# Design review: a helical minibinder for MobC

An asparagine stands out in the middle of this binding site, a polar side chain on a helical face made largely of leucine, isoleucine, valine and glycine. The target is the plasmid mobilization relaxosome protein MobC, from the Terrabacteria group, and the binder is a 64-residue minibinder with two helices joined by a loop.

Target sequence: MDKKIKRVQFRLYDEEVETAERMEEEYQWSSNHLAKFIFLNMKEPQPKEERDHLKEMNRQVGAIGNNLNQIARRINSMDTFLPSEKKEIINLLKDIRNDTRLLAEKKPLEDDKENITYKLKTNI

Starting binder sequence: MSLYEKRNLEFQEATVEVLKALAELIESGNSGEEKKLKDEFFEKYEEFDKAYEKFMKEIKKLLQ

Predicted starting complex, target first:
Amino acid sequence: MDKKIKRVQFRLYDEEVETAERMEEEYQWSSNHLAKFIFLNMKEPQPKEERDHLKEMNRQVGAIGNNLNQIARRINSMDTFLPSEKKEIINLLKDIRNDTRLLAEKKPLEDDKENITYKLKTNI
Amino acid sequence: MSLYEKRNLEFQEATVEVLKALAELIESGNSGEEKKLKDEFFEKYEEFDKAYEKFMKEIKKLLQ
């Protein structure tokens, strides 16, 4: 008879203990019983690969937004472009183009070559 | 298509459009069209910013 058992242990501190005691009183269950019930009935977290992808997308999209915001602020304050201002904007564009390329490498489309070309012409 | 995929495509399209407007502005130099190109850049930037906020909201929602 093969029985799989897994034990999960963790510590609660400070207000976490108070939360556990409140729930035990409210539901008339032990904290262990509550934890098991919640674990079995909660929405599952995203798998690691999907979470890692979403974290990287968050970083890349955030960087693009920040870089374009910096560019927009500089353009809004300028009457003319100085060479140093053009160089700085071009460097920000290189960072944005690099980040945009990484977005395209996560392709929902069928053809890798056409996806790259399509992105440059229409949607990136 | 999922909302995430829709927001991603909208963001990519808006990004391409704002980058095109920026490139035209940078290449214009001190031509007589600089004000027009600057206005076009900010028009595309506003659309980019809307798409950016929607996509970031969706990403963060999925990370919860």

That asparagine is MobC Asn69, and the binder's Tyr45 hydrogen-bonds to it. Tyr45 belongs to a row of mostly aromatic and aliphatic side chains on helix 2 that follows the target from Leu54 to Met78. Helix 1 lies alongside and also reaches target Ile89, Leu93, Ile96 and Leu103.

All structures here are computed, and every verdict on binding is a prediction from a modeled interface, not a measurement. Each step makes one or two substitutions in the template, meaning the leading design at that point, and is judged against it.

## Helix 2 and the long target helix

Step 1 combines E13H and I59E, and our model suggests that the pair severely hinders recognition of the target. In the template, binder Glu13 on helix 1 has no lasting contact with MobC, while Ile59 on helix 2 rests against target Met57 and Asn58. The variant cannot be placed reliably, so its contacts are unknown. A plausible cause is the cost of putting a carboxylate where a hydrophobic side chain meets methionine, although the two substitutions are not separated.

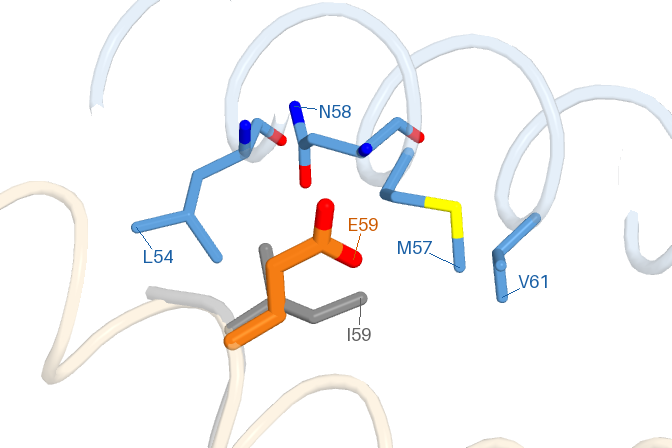
I59E, with the variant laid onto the template's pose, showing the old side chain in gray, the new one in orange and target Leu54, Met57, Asn58 and Val61 in blue. These views use one predicted model apiece and draw its polar contacts as dashes; the discussion ignores those that don't recur across predictions.

In step 2, predicted binding after Y45Q and I59F is far worse than that of the template. Binder Gln45 still hydrogen-bonds to target Asn69 but gives up the tyrosine's packing against Leu68, Asn69 and Ala72. Binder Phe59 keeps target Met57 and Asn58 and adds Leu54. The pose shifts, however, parting binder Tyr4, Phe11 and Tyr52 from target Leu54, Ile64 and Gly65, respectively. The missing ring at 45, the extra bulk at 59 or both may be responsible, and keeping the hydrogen bond is not enough to compensate.

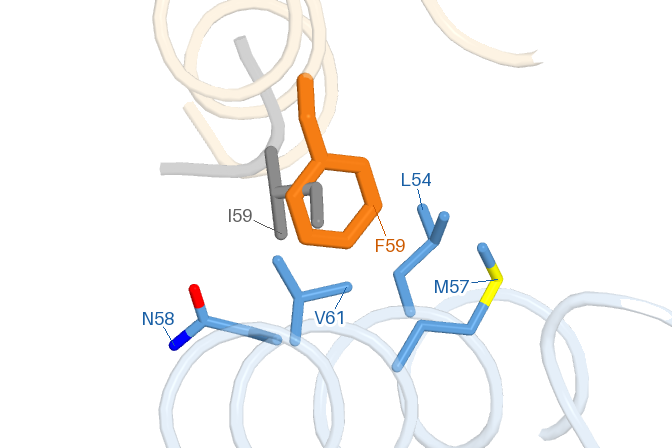
I59F beside target Leu54, Met57, Asn58 and Val61.

When K20Q and K38T are modeled in step 3, the complex is destabilized. Binder position 20 makes no sustained contact as either residue. Binder Lys38, early in helix 2, lies against target Ile75 and hydrogen-bonds to the backbone of Ile75 and Met78, whereas Thr38 only grazes Ile75. Lysine can deliver a positive charge to the free carbonyls at the end of a helix, and threonine is probably too short to do the same bonding. This is the likelier source of the loss, though it is not tested alone. The starting design remains the template.

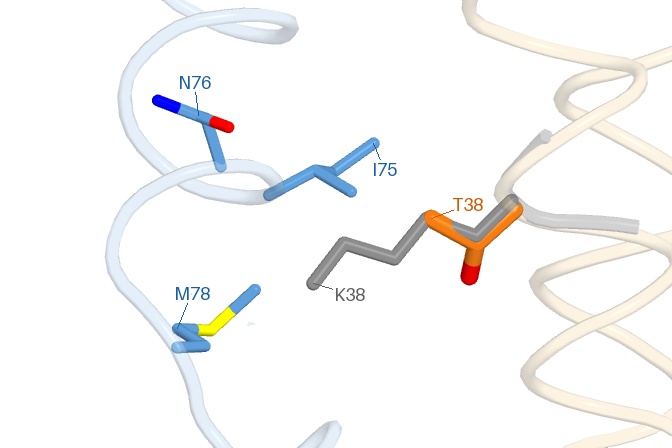
K38T with target Ile75, Asn76 and Met78.

## The flanks of the two helices

Upon Q12V in step 4, the complex is predicted to form more readily. Binder Gln12 on helix 1 has no regular partner, while Val12 lightly brushes target Thr100 and Leu103. Further along the helix, binder Thr15 now meets target Thr100 and binder Leu19 reaches target Arg97, although Met56 on helix 2 loses target Gly62. The valine's own contact is slight, so the benefit may come from a compact, nonpolar side chain letting this stretch of helix 1 settle against MobC. Q12V is carried forward into the template.

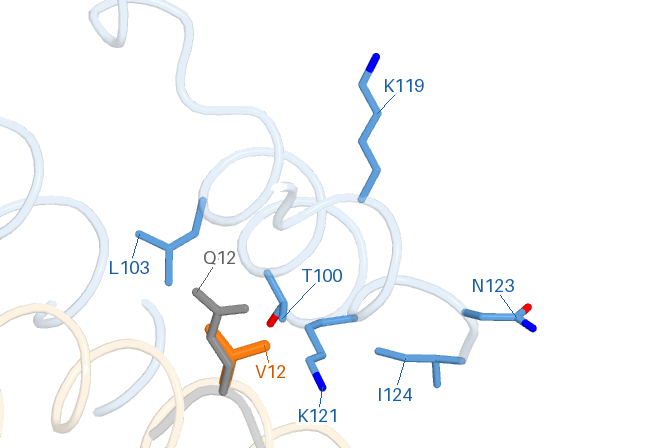
Q12V among target Thr100, Leu103, Lys119, Lys121, Asn123 and Ile124.

Step 5 makes E40H, which our model suggests does not affect recognition of the target. Binder position 40 is on helix 2, but neither glutamate nor histidine engages MobC from there. Removing a negative charge away from the interface appears to matter little, and the template keeps Glu40.

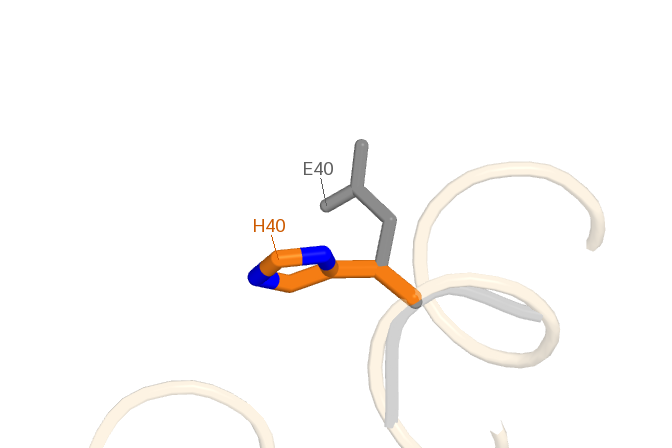
E40H on the binder, with no target residue near enough to be drawn.

## The two ends of the interface

In step 6, computed binding after L9K and L63I is on par with that of the template. Binder position 9 stays clear of the target, and Ile63, near the C terminus, covers target Leu54 and Lys55 just as leucine does. Elsewhere, binder Ile59 gains target Val61, binder Gln64 meets target Pro45, and the backbone of binder Leu62 hydrogen-bonds to target Gln46. These additions bring no net advantage. The two aliphatic isomers seem interchangeable at 63, and neither substitution is kept.

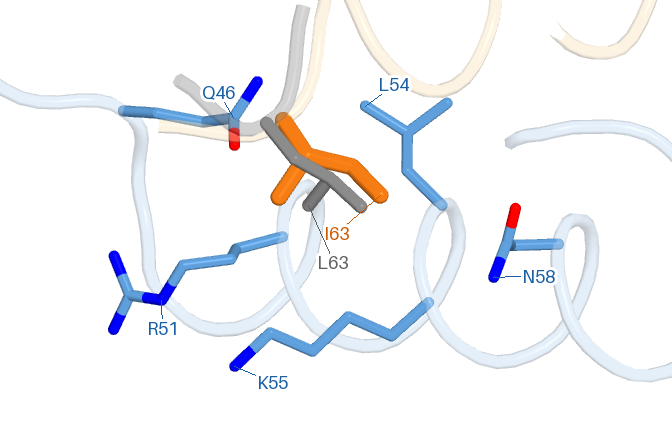
L63I near target Gln46, Arg51, Leu54, Lys55 and Asn58.

When E34I is modeled in step 7, the stability of the complex is essentially unaffected. Binder Glu34, at the start of helix 2, skims target Asp79, while Ile34 leans on Phe81 in the same target loop. Binder Asn30 also gains contact with target Thr80 and a hydrogen bond to the Phe81 backbone, and the backbone of binder Leu63 bonds to target Arg51. Isoleucine against an aromatic ring is reasonable chemistry, so the contacts do not explain the flat result. The template is unchanged.

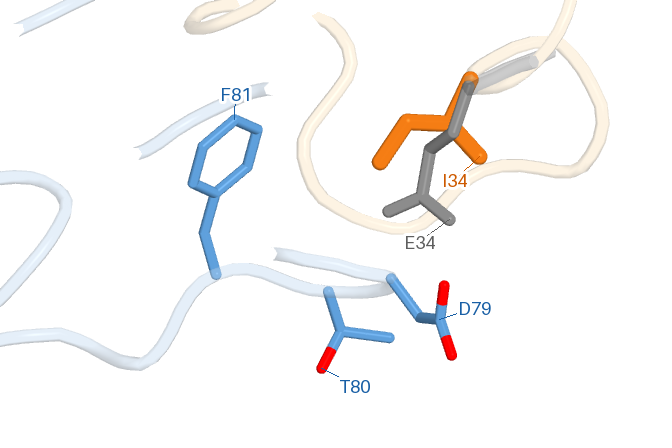
E34I beside target Asp79, Thr80 and Phe81.

Upon Y4V and N8F in step 8, the complex is expected to form about as readily as before. In the template, binder Tyr4 hydrogen-bonds to target His53 and lies against Leu54; Val4 loses both and only just reaches target Pro108. Binder Asn8 has glancing contact with target Met57 and Leu103, whereas Phe8 presses against both, as well as Pro108 and Ile116. A ring gained on one turn of helix 1 may offset a ring lost on the previous turn. The pair is not carried forward.

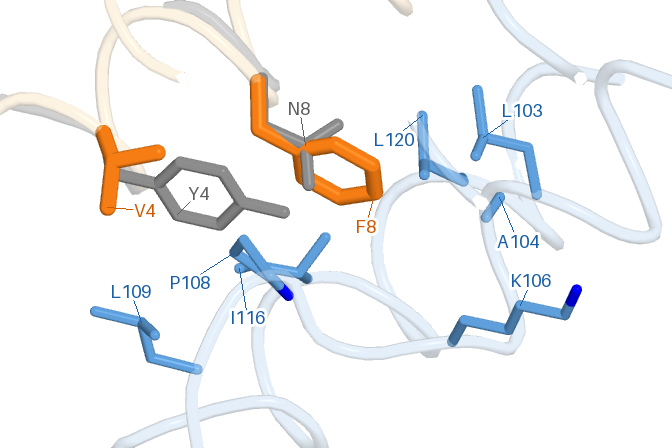
N8F and Y4V, with target residues including Leu103, Pro108, Ile116 and Leu120.

Step 9 makes E34D, and our model suggests that recognition of the target is unchanged. Shortening this binder side chain preserves its charge and removes its faint contact with target Asp79. Glutamate, isoleucine and aspartate all fare alike here, which suggests that position 34 contributes little. Glu34 stays.

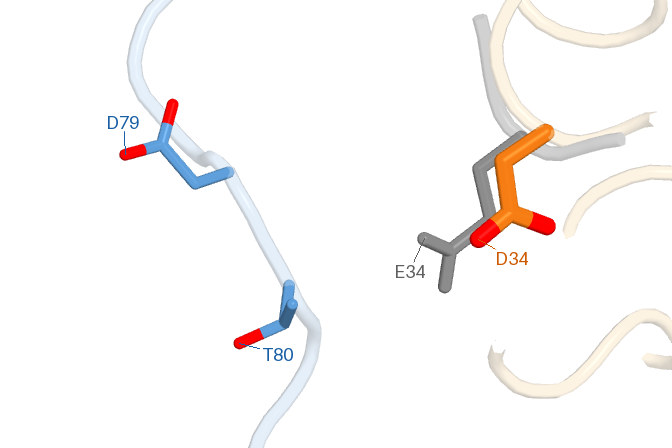
E34D with target Asp79 and Thr80.

## Around the binder's loop

In step 10, predicted binding after L22A and S31G is better than that of the template. Binder Leu22, late in helix 1, contacts target Ile71, Ile89 and Leu93, and Ala22 retains only Leu93. Position 31, in the binder's loop, is out of contact as either serine or glycine.

The contacts alone do not account for this gain. Alanine favors a helix and might ease crowding among the target's branched side chains, while glycine might let the loop turn more comfortably. Neither is tested alone, so the credit belongs to the pair, and both join Q12V in the template.

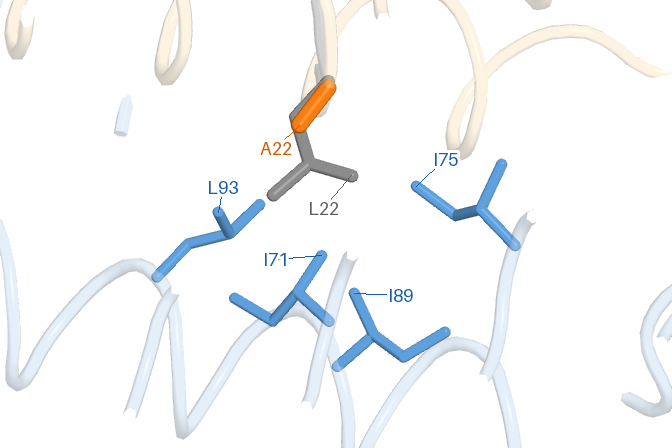
L22A facing target Ile71, Ile75, Ile89 and Leu93.

When I26L and K60H are modeled in step 11, the complex is about as stable as before. In this template, binder Ile26 at the end of helix 1 nestles among target Phe81, Lys86, Ile89 and Ile90. Leu26 keeps Phe81 and Ile89, and its backbone hydrogen-bonds to Lys86. On helix 2, His60 turns lysine's marginal contact with target Asn58 into a hydrogen bond, while binder Leu63 loses target Lys55. Less packing and more hydrogen bonding may roughly cancel, and neither substitution is adopted.

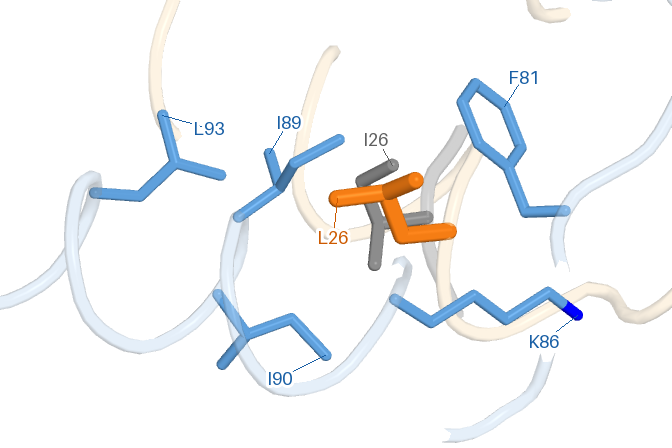
I26L among target Phe81, Lys86, Ile89, Ile90 and Leu93.

Upon K36R in step 12, the complex is predicted to form as readily as with the template. This exchanges one long, positive side chain for another early in binder helix 2, and neither holds a contact with MobC. The template retains Lys36.

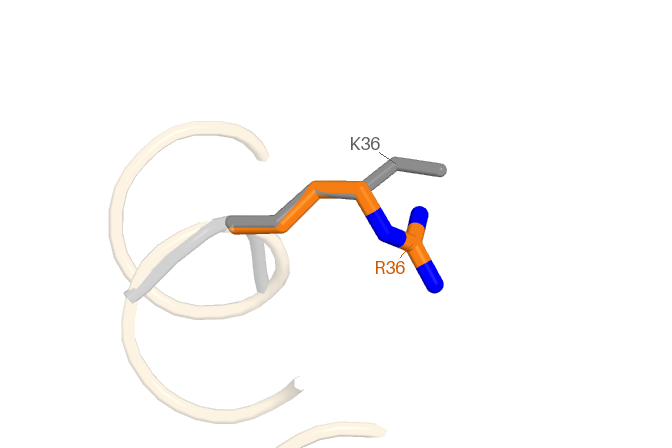
K36R on the binder, with no target residue within drawing range.

Step 13 pairs L25Y with I26L, and our model suggests no real effect on recognition of the target. Binder Tyr25 preserves leucine's contact with target Ile75 and extends to Phe81. Binder Leu26 behaves as in step 11, keeping target Phe81 and Ile89, letting go of Ile90 and bonding to Lys86 through its own backbone. Binder Leu9 also picks up target Asp112. This patch seems to accept several hydrophobic shapes without rewarding the larger ring, and the template stands.

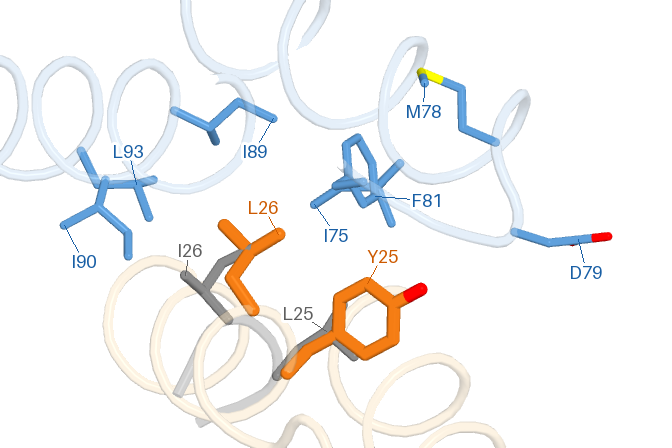
I26L and L25Y, with target residues including Ile75, Phe81, Ile89 and Ile90.

In step 14, computed binding after I26Q and L63I is worse than that of the template. Binder Gln26 stays against target Lys86 and Ile89 and hydrogen-bonds to the Lys86 backbone, but it loses Phe81 and Ile90. Binder Ile63 again keeps target Leu54 and Lys55. Because L63I is part of a neutral pair in step 6, suspicion falls on I26Q, though it is not isolated. Leucine at 26 also gives up Ile90 without evident cost, so the likelier problem is the lost Phe81 contact or a polar amide in nonpolar surroundings. Both substitutions are dropped.

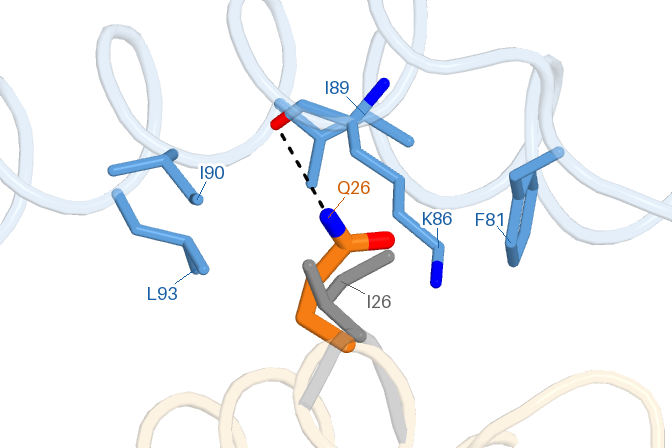
I26Q with target Phe81, Lys86, Ile89, Ile90 and Leu93.

## The face of helix 2 and the interface margins

When Y52F is modeled in step 15, the complex is neither stabilized nor destabilized. Binder Tyr52 lies over target Val61 and Gly65, and Phe52 holds both while also touching Gly62. Glycines leave a shallow stretch on a helix that a flat ring can cover, so the ring probably does the work here, with the hydroxyl dispensable. Tyr52 remains in the template.

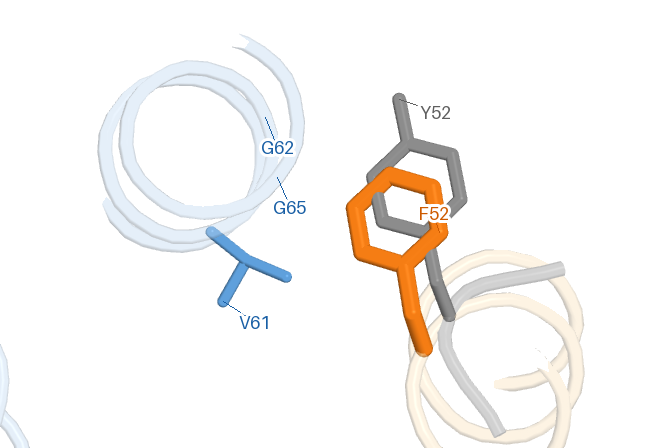
Y52F over target Val61, Gly62 and Gly65.

Upon G29T in step 16, the complex is expected to form just as readily. Position 29 lies in the binder's loop and has no persistent target partner before or after. The loop apparently accommodates a branched side chain at this spot, but the substitution is not kept.

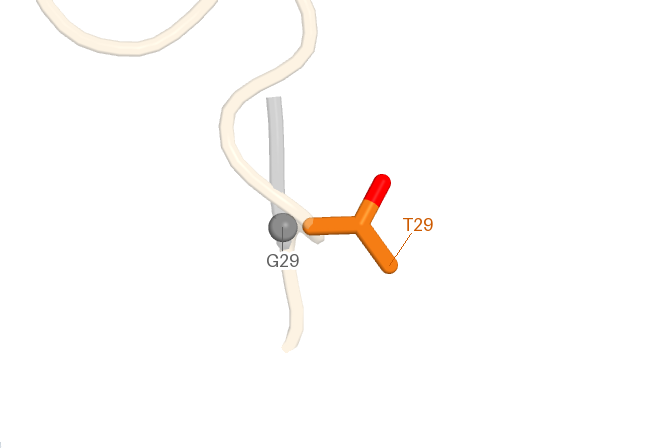
G29T on the binder, with no target residue close enough to show.

Step 17 makes K61Y, which our model suggests leaves recognition of the target as it is. Binder Lys61, late in helix 2, does not engage MobC, whereas Tyr61 reaches target Lys43. Binder Lys20 and Leu63 also gain contacts with target Asn123 and Arg51, respectively. These lie at the margins of the site and may be too exposed to add much. Lys61 is retained.

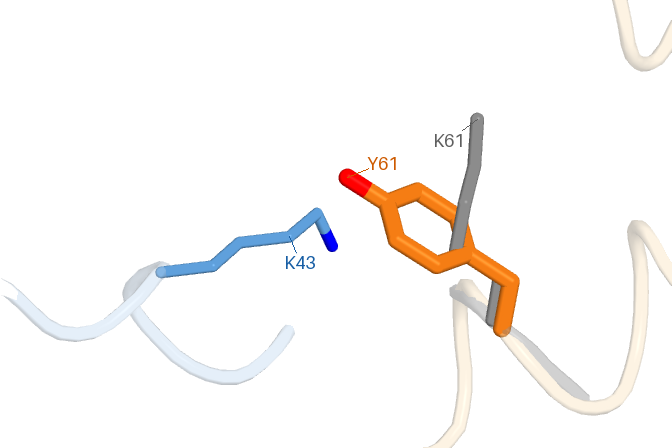
K61Y beside target Lys43.

## The whole interface

The best design overall is the template from step 10, which carries Q12V, L22A and S31G. It is predicted to bind better than the starting design, and its interface is modeled with confidence.

Final binder sequence: MSLYEKRNLEFVEATVEVLKAAAELIESGNGGEEKKLKDEFFEKYEEFDKAYEKFMKEIKKLLQ

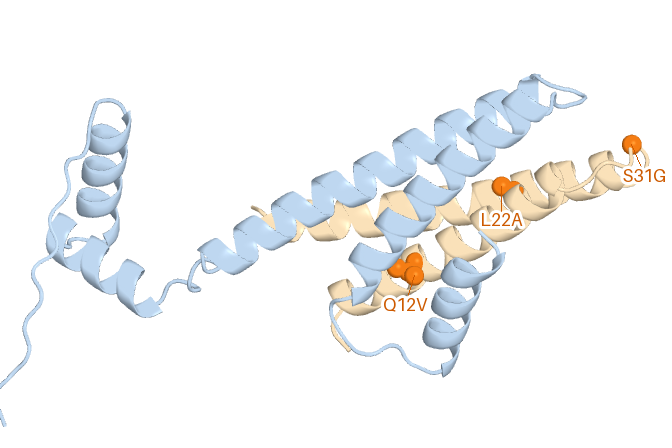
The final complex, with the target in pale blue, the binder in pale orange and the side chains that differ from the start as orange spheres.

The predictions favor a continuous hydrophobic stripe along MobC. On binder helix 2, Phe41, Phe42, Tyr45, Phe48, Tyr52 and Phe55 cover the target from Asn76 back to Met57, and Met56, Ile59, Leu62 and Leu63 continue to Leu54. Helix 1 adds Tyr4, Phe11, Val18, Leu19 and Leu25. Many of these are never varied, so their importance is inferred from contacts alone.

At the binder positions that are varied, the predictions favor valine over glutamine at 12, and alanine at 22 together with glycine at 31. They also support keeping isoleucine or leucine at 26 against target Phe81, lysine at 38 to reach the target backbone, tyrosine at 45 for both packing and the bond to target Asn69, and isoleucine at 59. Either tyrosine or phenylalanine serves at 52, and either leucine or isoleucine at 63.

The changes to avoid, each seen only within a pair, are glutamine at 26 or 45, a short side chain such as threonine at 38, and a charge or bulky ring at 59. Extra contacts at the margins bring little predicted benefit, so the models favor preserving the fit of the hydrophobic stripe and its polar anchors over widening the interface.